Designing a minibinder for a bacterial DUF4468 domain-containing protein

The target is a bacterial DUF4468 domain-containing protein: MTRKILPCTAVLFLFAACATPPPQGPMIDDTSFYLGRFDKVWEVTMKVLERKSLEVKDSSREKGEITTKFVNYSVGAKAHHELEKIAEKPELRLGLYTQVGYSVTIRLAAINEMSTQVKITADIEAYDTNVTKKWQPCKSKGVIERELLEKIRDSL

The starting binder is: QDALNKAINDILWAAREQGNAAIQLQMIEALAEEGFFDSDDDSEEQVQRRKDKAERIWRRLQRERERRRRQQ

Structure prediction before any mutation:
């Protein structure tokens, strides 16, 4: 009974427990389901990565996991604008971002013999040349994930 | 077989775009319960029947989702 009905509605969600729906998590924007055997979806995923010039760093078919190398997405004066298309800027006052890059992790799991789940996580970073002079992690907007998931569908 | 899988994947993607990935899973589970995956007959008639079944399941799930939305 502790905090499911939290009075902190401005910061914490209040659950409307009167109809007893269980709390629902956020919608899954990083996931898709396909009609296709695991091996077929894996093969298609690898082809999509190649077409997008995302080089595989590590893969494990047994774990259903593919990780790509980090690639520069945008460099120079346009980097700030390009970052905003795919991510929220880091919370760093006076940060000046002149490079944007990312890597992805793709997790595949068979649902049954004829269908496969794919979950994609984009790890986006922006290089701050002003304050930290380091790459800063950025919260993904889901744009990269959705585009890859759609390209997988297109290639099935 | 490949043409059927492509058609179903287009429907699954449309479901995701109009809703979320959870409705895709519901559709896959409904297809499995109705024996969709038990046949590999590739005749044009059977392919069309399976496409029609998938469309019917999709429309049923859309109606159920809309009903729940209106109940809240």
């Amino acid at each position: 009974m502790t905090r499911k009905i939290l009075p902190c509605t401005a910061v914490l969600f209040l659950f409307a427990a009167c109809a007893t729906p269980p709390p629902q998590g956020p919608m899954i924007d990083d996931t898709s389901f396909y009609l296709g055997r695991f091996d077929k979806v894996w093969e298609v995923t690898m082809k999509v990565l190649e077409r997008k010039s995302l080089e595989v760093k590590d893969s494990s078919r047994e774990k259903g996991e593919i990780t790509t190398k980090f690639v520069n997405y945008s460099v120079g004066a346009k980097a700030h604008h390009e970052l905003e298309k795919i991510a929220e800027k880091p919370e760093l006052r006076l940060g000046l971002y002149t490079q944007v890059g990312y890597s992805v992790t793709i997790r595949l799991a068979a649902i049954n013999e004829m269908s496969t789940q794919v979950k994609i996580t984009a790890d986006i970073e922006a290089y701050d040349t002003n304050v930290t002079k380091k790459w800063q992690p950025c919260k993904s907007k889901g744009v990269i994930e959705r585009e890859l998931l759609e390209k997988i569908r297109d290639s099935l | 077989q490949d043409a059927l899988n492509k058609a179903i994947n287009d429907i699954l993607w449309a479901a995701r775009e109009q809703g979320n990935a959870a409705i895709q899973l519901q559709m896959i589970e409904a297809l499995a319960e109705e024996g969709f995956f038990d046949s590999d007959d590739d005749s044009e008639e059977q392919v069309q029947r399976r496409k029609d079944k998938a469309e019917r399941i999709w429309r049923r799930l859309q109606r159920e989702r809309e009903r729940r939305r209106r109940q809240q």

All structures and binding outcomes here come from computation, not measurement.

What happens with K6L+G19S+A21L, when only A21 of these binder residues touches the target, at T31 and F33? The trial is computed to be strongly unfavorable against the start, our first template. No reliable pose emerges, so crowding by the larger leucine is only a guess.

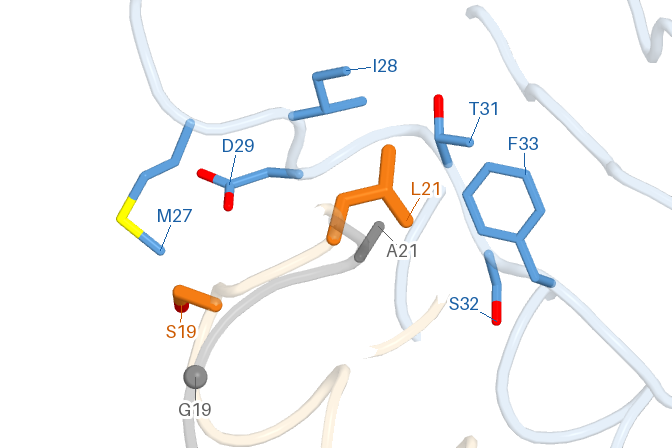
A21L and G19S on the earlier pose near target T31 and F33, with old side chains gray, new ones orange and target residues blue. Dashes in these pictures mark polar contacts in a single prediction; the description keeps to bonds found in a majority of the models.

How about W13F+R16Q+D42N? W13 rests on target R146, L149, E150 and R153, R16 hydrogen-bonds to the target backbone at D29 and T31, and D42 has no lasting contact. The result is computed to be very unfavorable. The binder shifts, F13 misses R146, Q16 loses the D29 bond, and binder E17 loses its salt bridge to R146. The smaller side chains may lack the necessary reach.

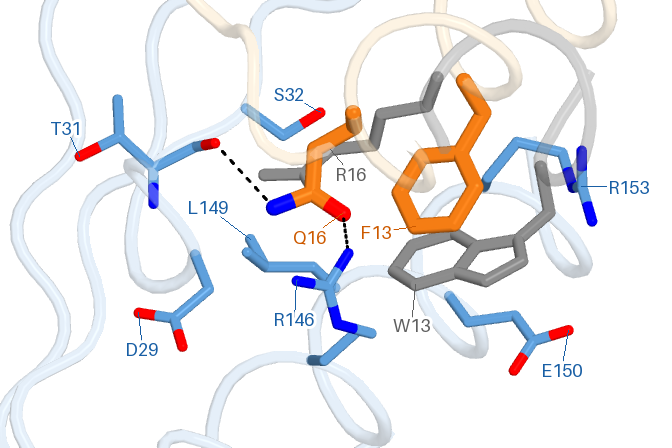
R16Q and W13F with target D29, T31, R146 and R153.

What does E17A+A21Q do, given that E17 pairs with target R146 and A21 lies against target T31 and F33? It is computed to be unfavorable. Q21 keeps both neighbors, while A17 loses contact. The missing salt bridge is a plausible cause, though the bulkier glutamine may contribute.

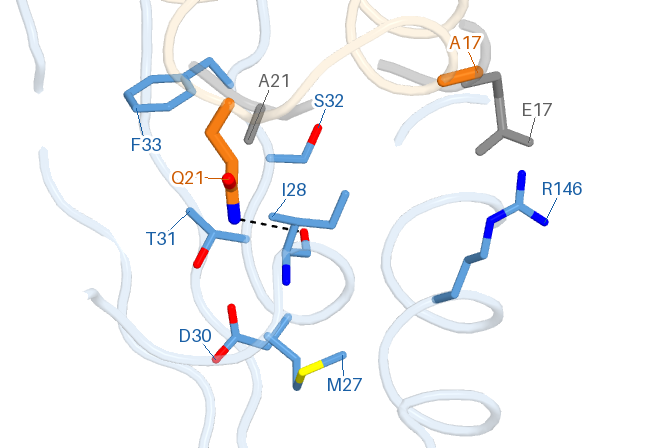
A21Q and E17A with target T31, F33 and R146.

And K6I+N9A, where K6 has no stable target partner but N9 touches target L35 and hydrogen-bonds to its backbone? This pair is computed to be highly unfavorable. Neither new residue holds the target, the pose moves, and binder L12 leaves target Y34, although binder F37 reaches target N112. Alanine's side chain cannot hydrogen-bond, so an anchor has probably gone.

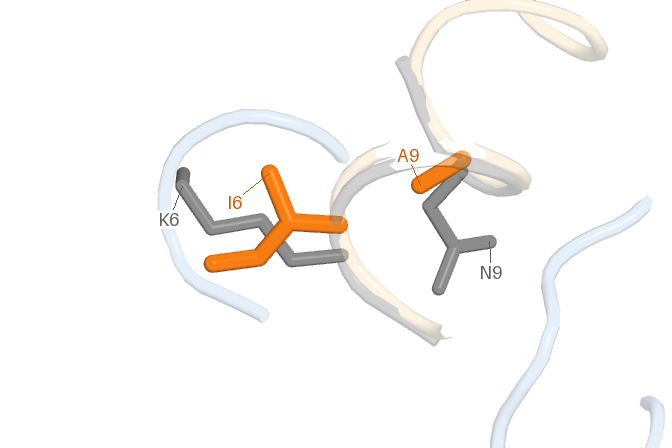
N9A and K6I, with the old binder laid onto the new pose.

How does N9K+R16M+A32V fare? N9 and R16 both bond to the target backbone, while A32 lies outside the interface. The computed effect is strongly unfavorable, with no dependable pose. Losing the amide and guanidinium groups together may leave the first helix poorly secured.

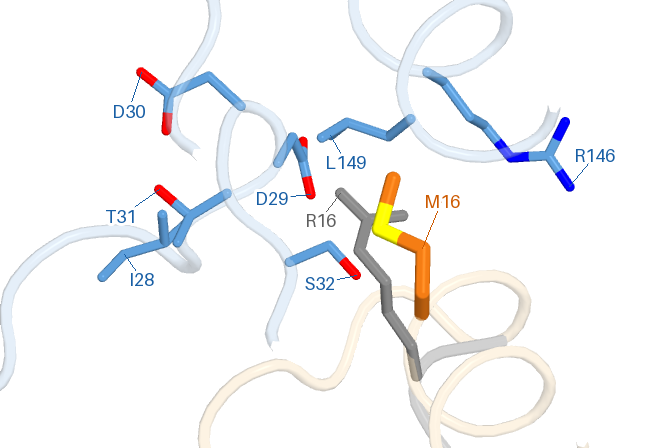
R16M on the earlier pose near target D29, T31 and S32.

What of N9I+W13I+R16N, which changes those same hydrogen-bonding residues and the tryptophan lying on the target helix? It too is computed to be very unfavorable. The binder's placement is uncertain, but isoleucine offers neither an amide nor a broad ring, and asparagine is probably too short to replace arginine.

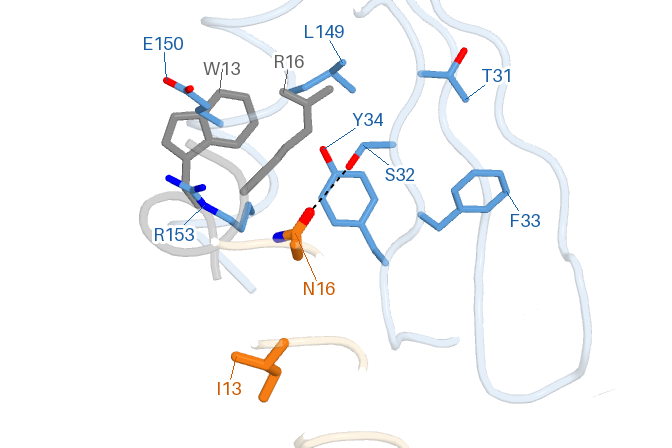
R16N and W13I with target T31, S32, L149 and R153.

Where does W13V+N20E+Q24M lead? Besides W13 on the target helix, it changes N20, which has no regular contact, and Q24, which hydrogen-bonds to target S32 and the F33 backbone. The combination is computed to be highly unfavorable and yields no trustworthy pose. Valine's small surface and methionine's lack of a hydrogen-bond donor could both matter.

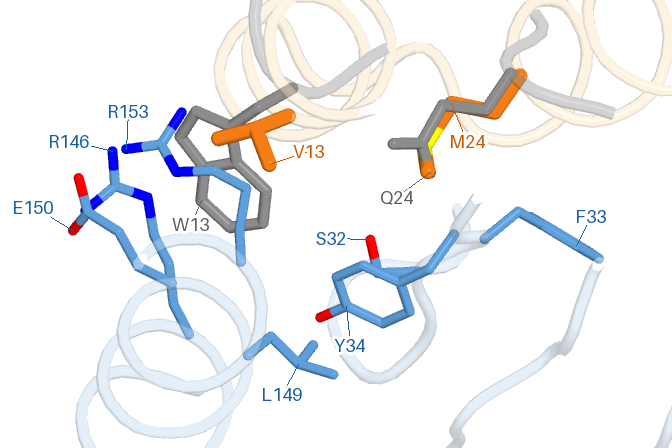
W13V and Q24M on the earlier pose near target S32, F33, L149 and R153.

What would you expect from I8V+R65Y, with I8 against target L35 and R65 off the interface in the third helix? This trial is computed to be favorable and becomes the template. V8 still touches L35, binder F36 now joins it, and Y65 stays uninvolved. Valine may leave room for the F36 ring, but neither mutation is tested alone.

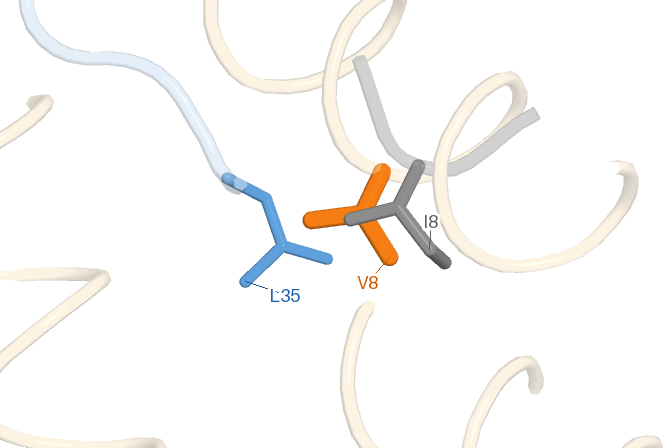
I8V beside target L35.

How does this template take R16L+A21G+L25A? R16 bonds to the backbone of target D29 and T31, and A21 and L25 both meet target F33. The change is computed to be strongly unfavorable. In a shifted pose, L16 and G21 only graze the target, though A25 still reaches F33. Lost hydrogen bonds and thinner packing are likely reasons.

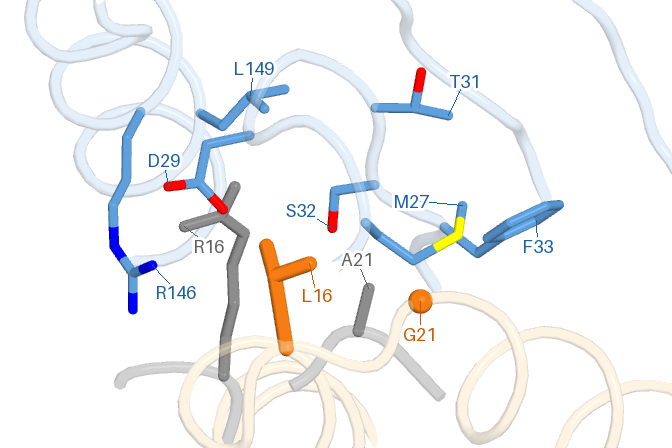
R16L and A21G with target D29, T31, S32 and F33.

What if three binder residues around target F33 change together, in A21Q+L25I+I28L? The outcome is computed to be very unfavorable. Q21 and I25 retain their contacts, but binder L28 loses F33 and keeps only target S115. Binder F36 also leaves target L35. Packing here seems sensitive to shape, and a new salt bridge from binder R16 to target D29 does not compensate.

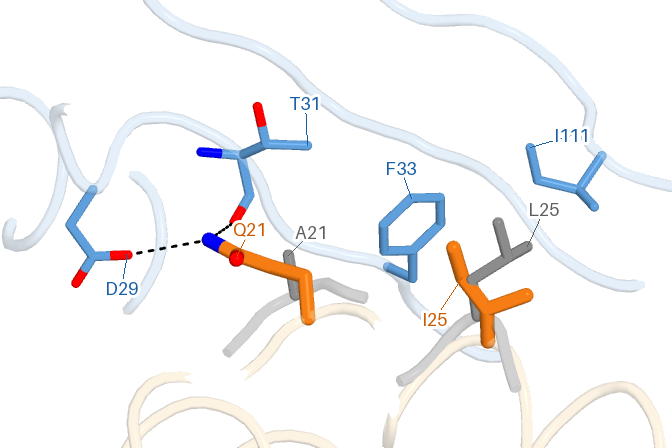
A21Q and L25I with target T31, F33 and I111.

What about N5A+L12F+E17Q, whose original residues meet target L35, Y34 and R146, respectively? These mutations are computed to be unfavorable. F12 stays on Y34, but A5 only brushes L35 and neutral Q17 gives up the salt bridge. Either loss could account for the result.

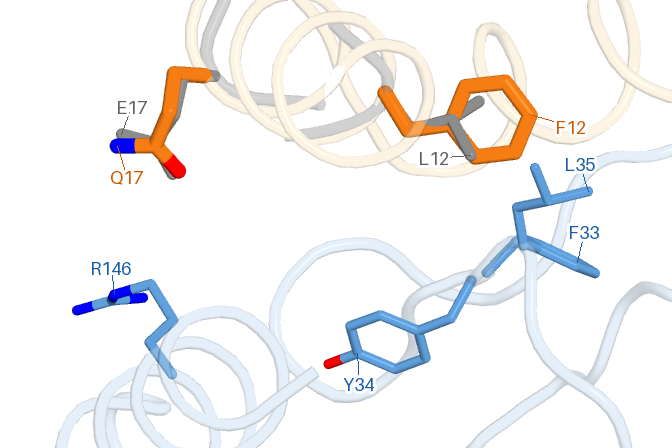
L12F and E17Q with target Y34, L35 and R146.

What comes of N20G+I23L+R49A, when N20 just grazes target M27 and the other two have no lasting contact? The set is computed to be favorable and is carried forward. None of the new residues holds the target, but binder Q24 now nestles against target S32, while binder F36 leaves target L35. Glycine may ease the turn between helices, though the contacts give no clear explanation.

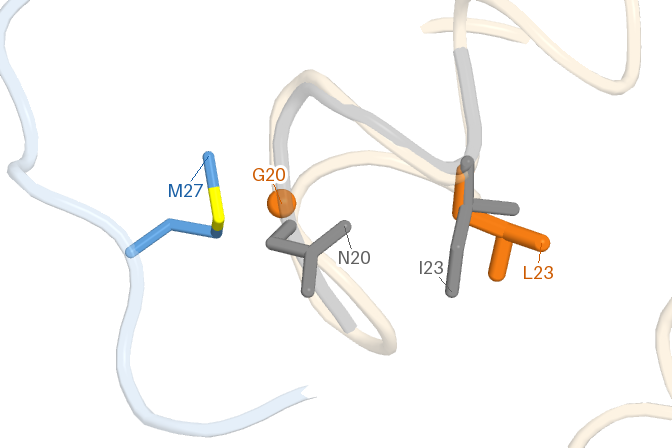
N20G and I23L with target M27.

How does V8L+R16Q+E17Q compare? V8 touches target L35, R16 holds target D29 by both a backbone bond and a salt bridge, and E17 pairs with target R146. It is computed to be unfavorable. L8 keeps L35, though binder N5 loses it. Q16 retains target T31 and S32 but not D29, and Q17 scarcely reaches R146. Removing both charge pairs probably contributes.

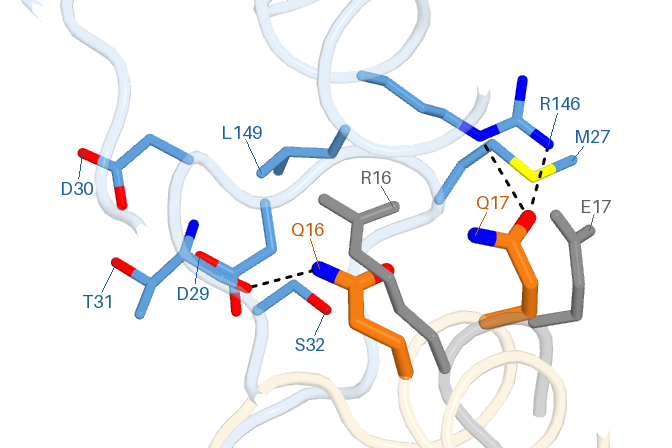
R16Q and E17Q with target D29, T31 and R146.

And A15L+Q46G+K53L, at three positions with no persistent target contact? This trial is computed to be favorable, giving a new template. The new residues also stay off the target, but binder F36 returns to target L35. The leucines might improve the binder's own packing, although the contacts cannot establish that.

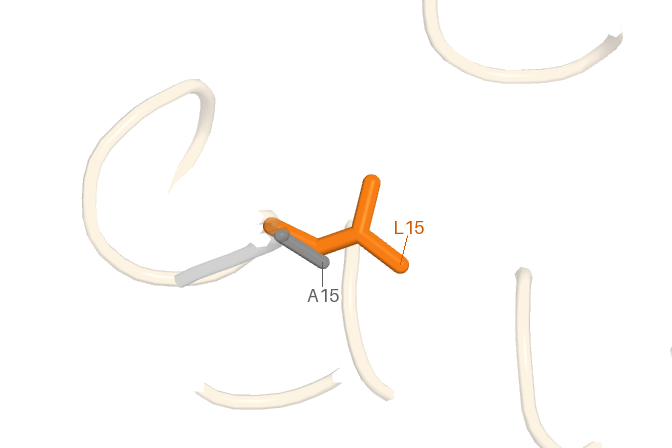
A15L in close-up, with no target residue near enough to draw.

What follows from A21V+I28N, where A21 touches target T31 and F33, and binder I28 also touches F33? The computed outcome is unfavorable. V21 keeps only T31, while N28 stays on F33 and hydrogen-bonds to target S115. Binder R16 and Q24 lose some packing too. The added bond apparently cannot offset a poorer nonpolar fit.

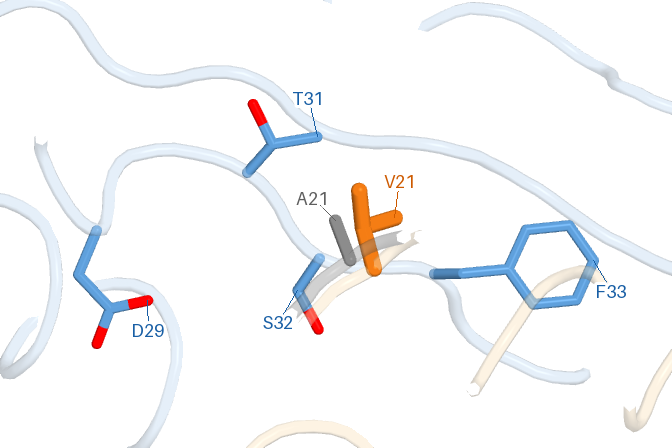
A21V with target T31, S32 and F33.

What happens with N9F+G20A+F36M? N9 and F36 both contact target L35, and G20 lightly touches target D29. The trial is computed to be highly unfavorable. The pose shifts, and F9 meets target L35 and L156 without the backbone bond. A20 and M36 make no stable contact, and binder L12 leaves target Y34. As with N9A, the missing amide may let the helix slip.

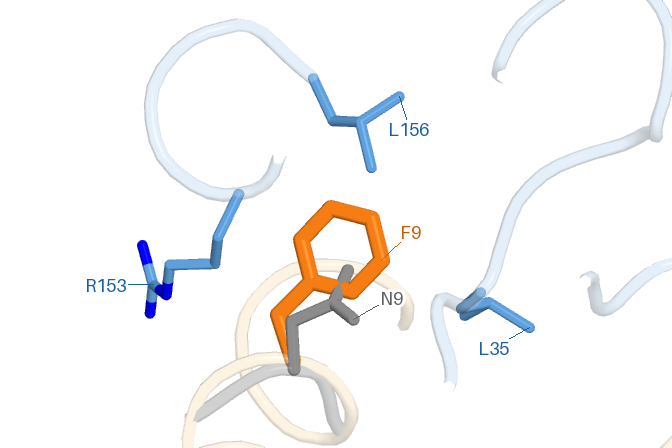
N9F near target L35, R153 and L156, with the old binder laid onto the new pose.

What does A21K+I28R do, putting positive charges at two binder positions that touch target F33? It is computed to be strongly unfavorable. K21 trades target T31 and F33 for a hydrogen bond to target D29 and a salt bridge to D30. R28 keeps F33 and bonds to target Q117. Meanwhile binder L12 and R16 lose target Y34 and S32, respectively, suggesting that the polar gains come at the expense of packing.

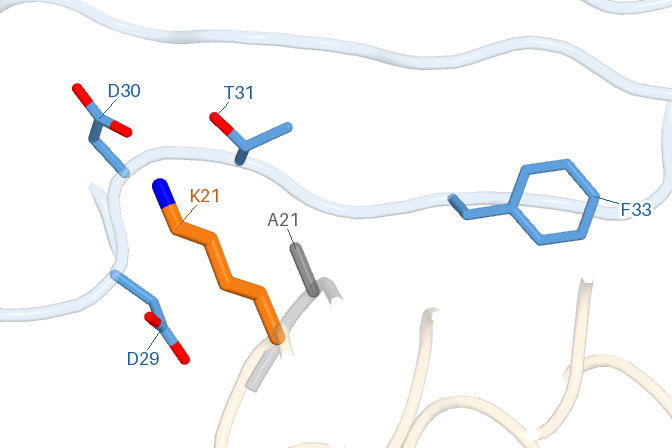
A21K with target D29, D30, T31 and F33.

The best design overall carries I8V+A15L+N20G+I23L+Q46G+R49A+K53L+R65Y. Together these mutations are computed to be strongly favorable relative to the start, and the interface is confidently predicted.

Its sequence is: QDALNKAVNDILWALREQGGAALQLQMIEALAEEGFFDSDDDSEEGVQARKDLAERIWRRLQREYERRRRQQ

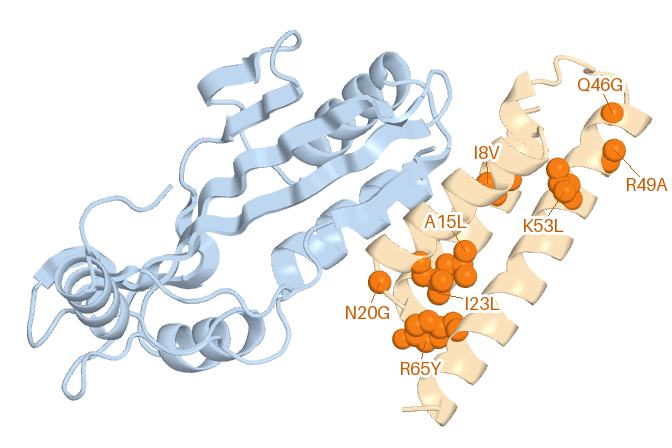
The final complex, with the target pale blue, the binder pale orange and side chains that differ from the start as orange spheres.

So what does this target want? The predictions favor polar side chains that hydrogen-bond to its backbone: binder N9 to target L35, R16 to D29 and T31, and Q24 to F33. Around these they favor nonpolar packing, with binder A21, L25 and I28 on target F33, binder L12 on target Y34, and binder V8, F36 and F37 joining N5 on target L35. The broad ring of binder W13 covers target L149, E150 and R153, and binder D10 pairs with R153. Keeping binder E17 is also favored, although in the final model it sits near target E150 without its earlier salt bridge.

Mutations always come in groups here, so each position's role remains an inference. The predictions disfavor sets that remove the backbone-bonding side chains, shrink W13, or alter the residues around target F33, even when new polar contacts appear. They favor preserving that core, with conservative changes at its edge and freer ones away from the interface.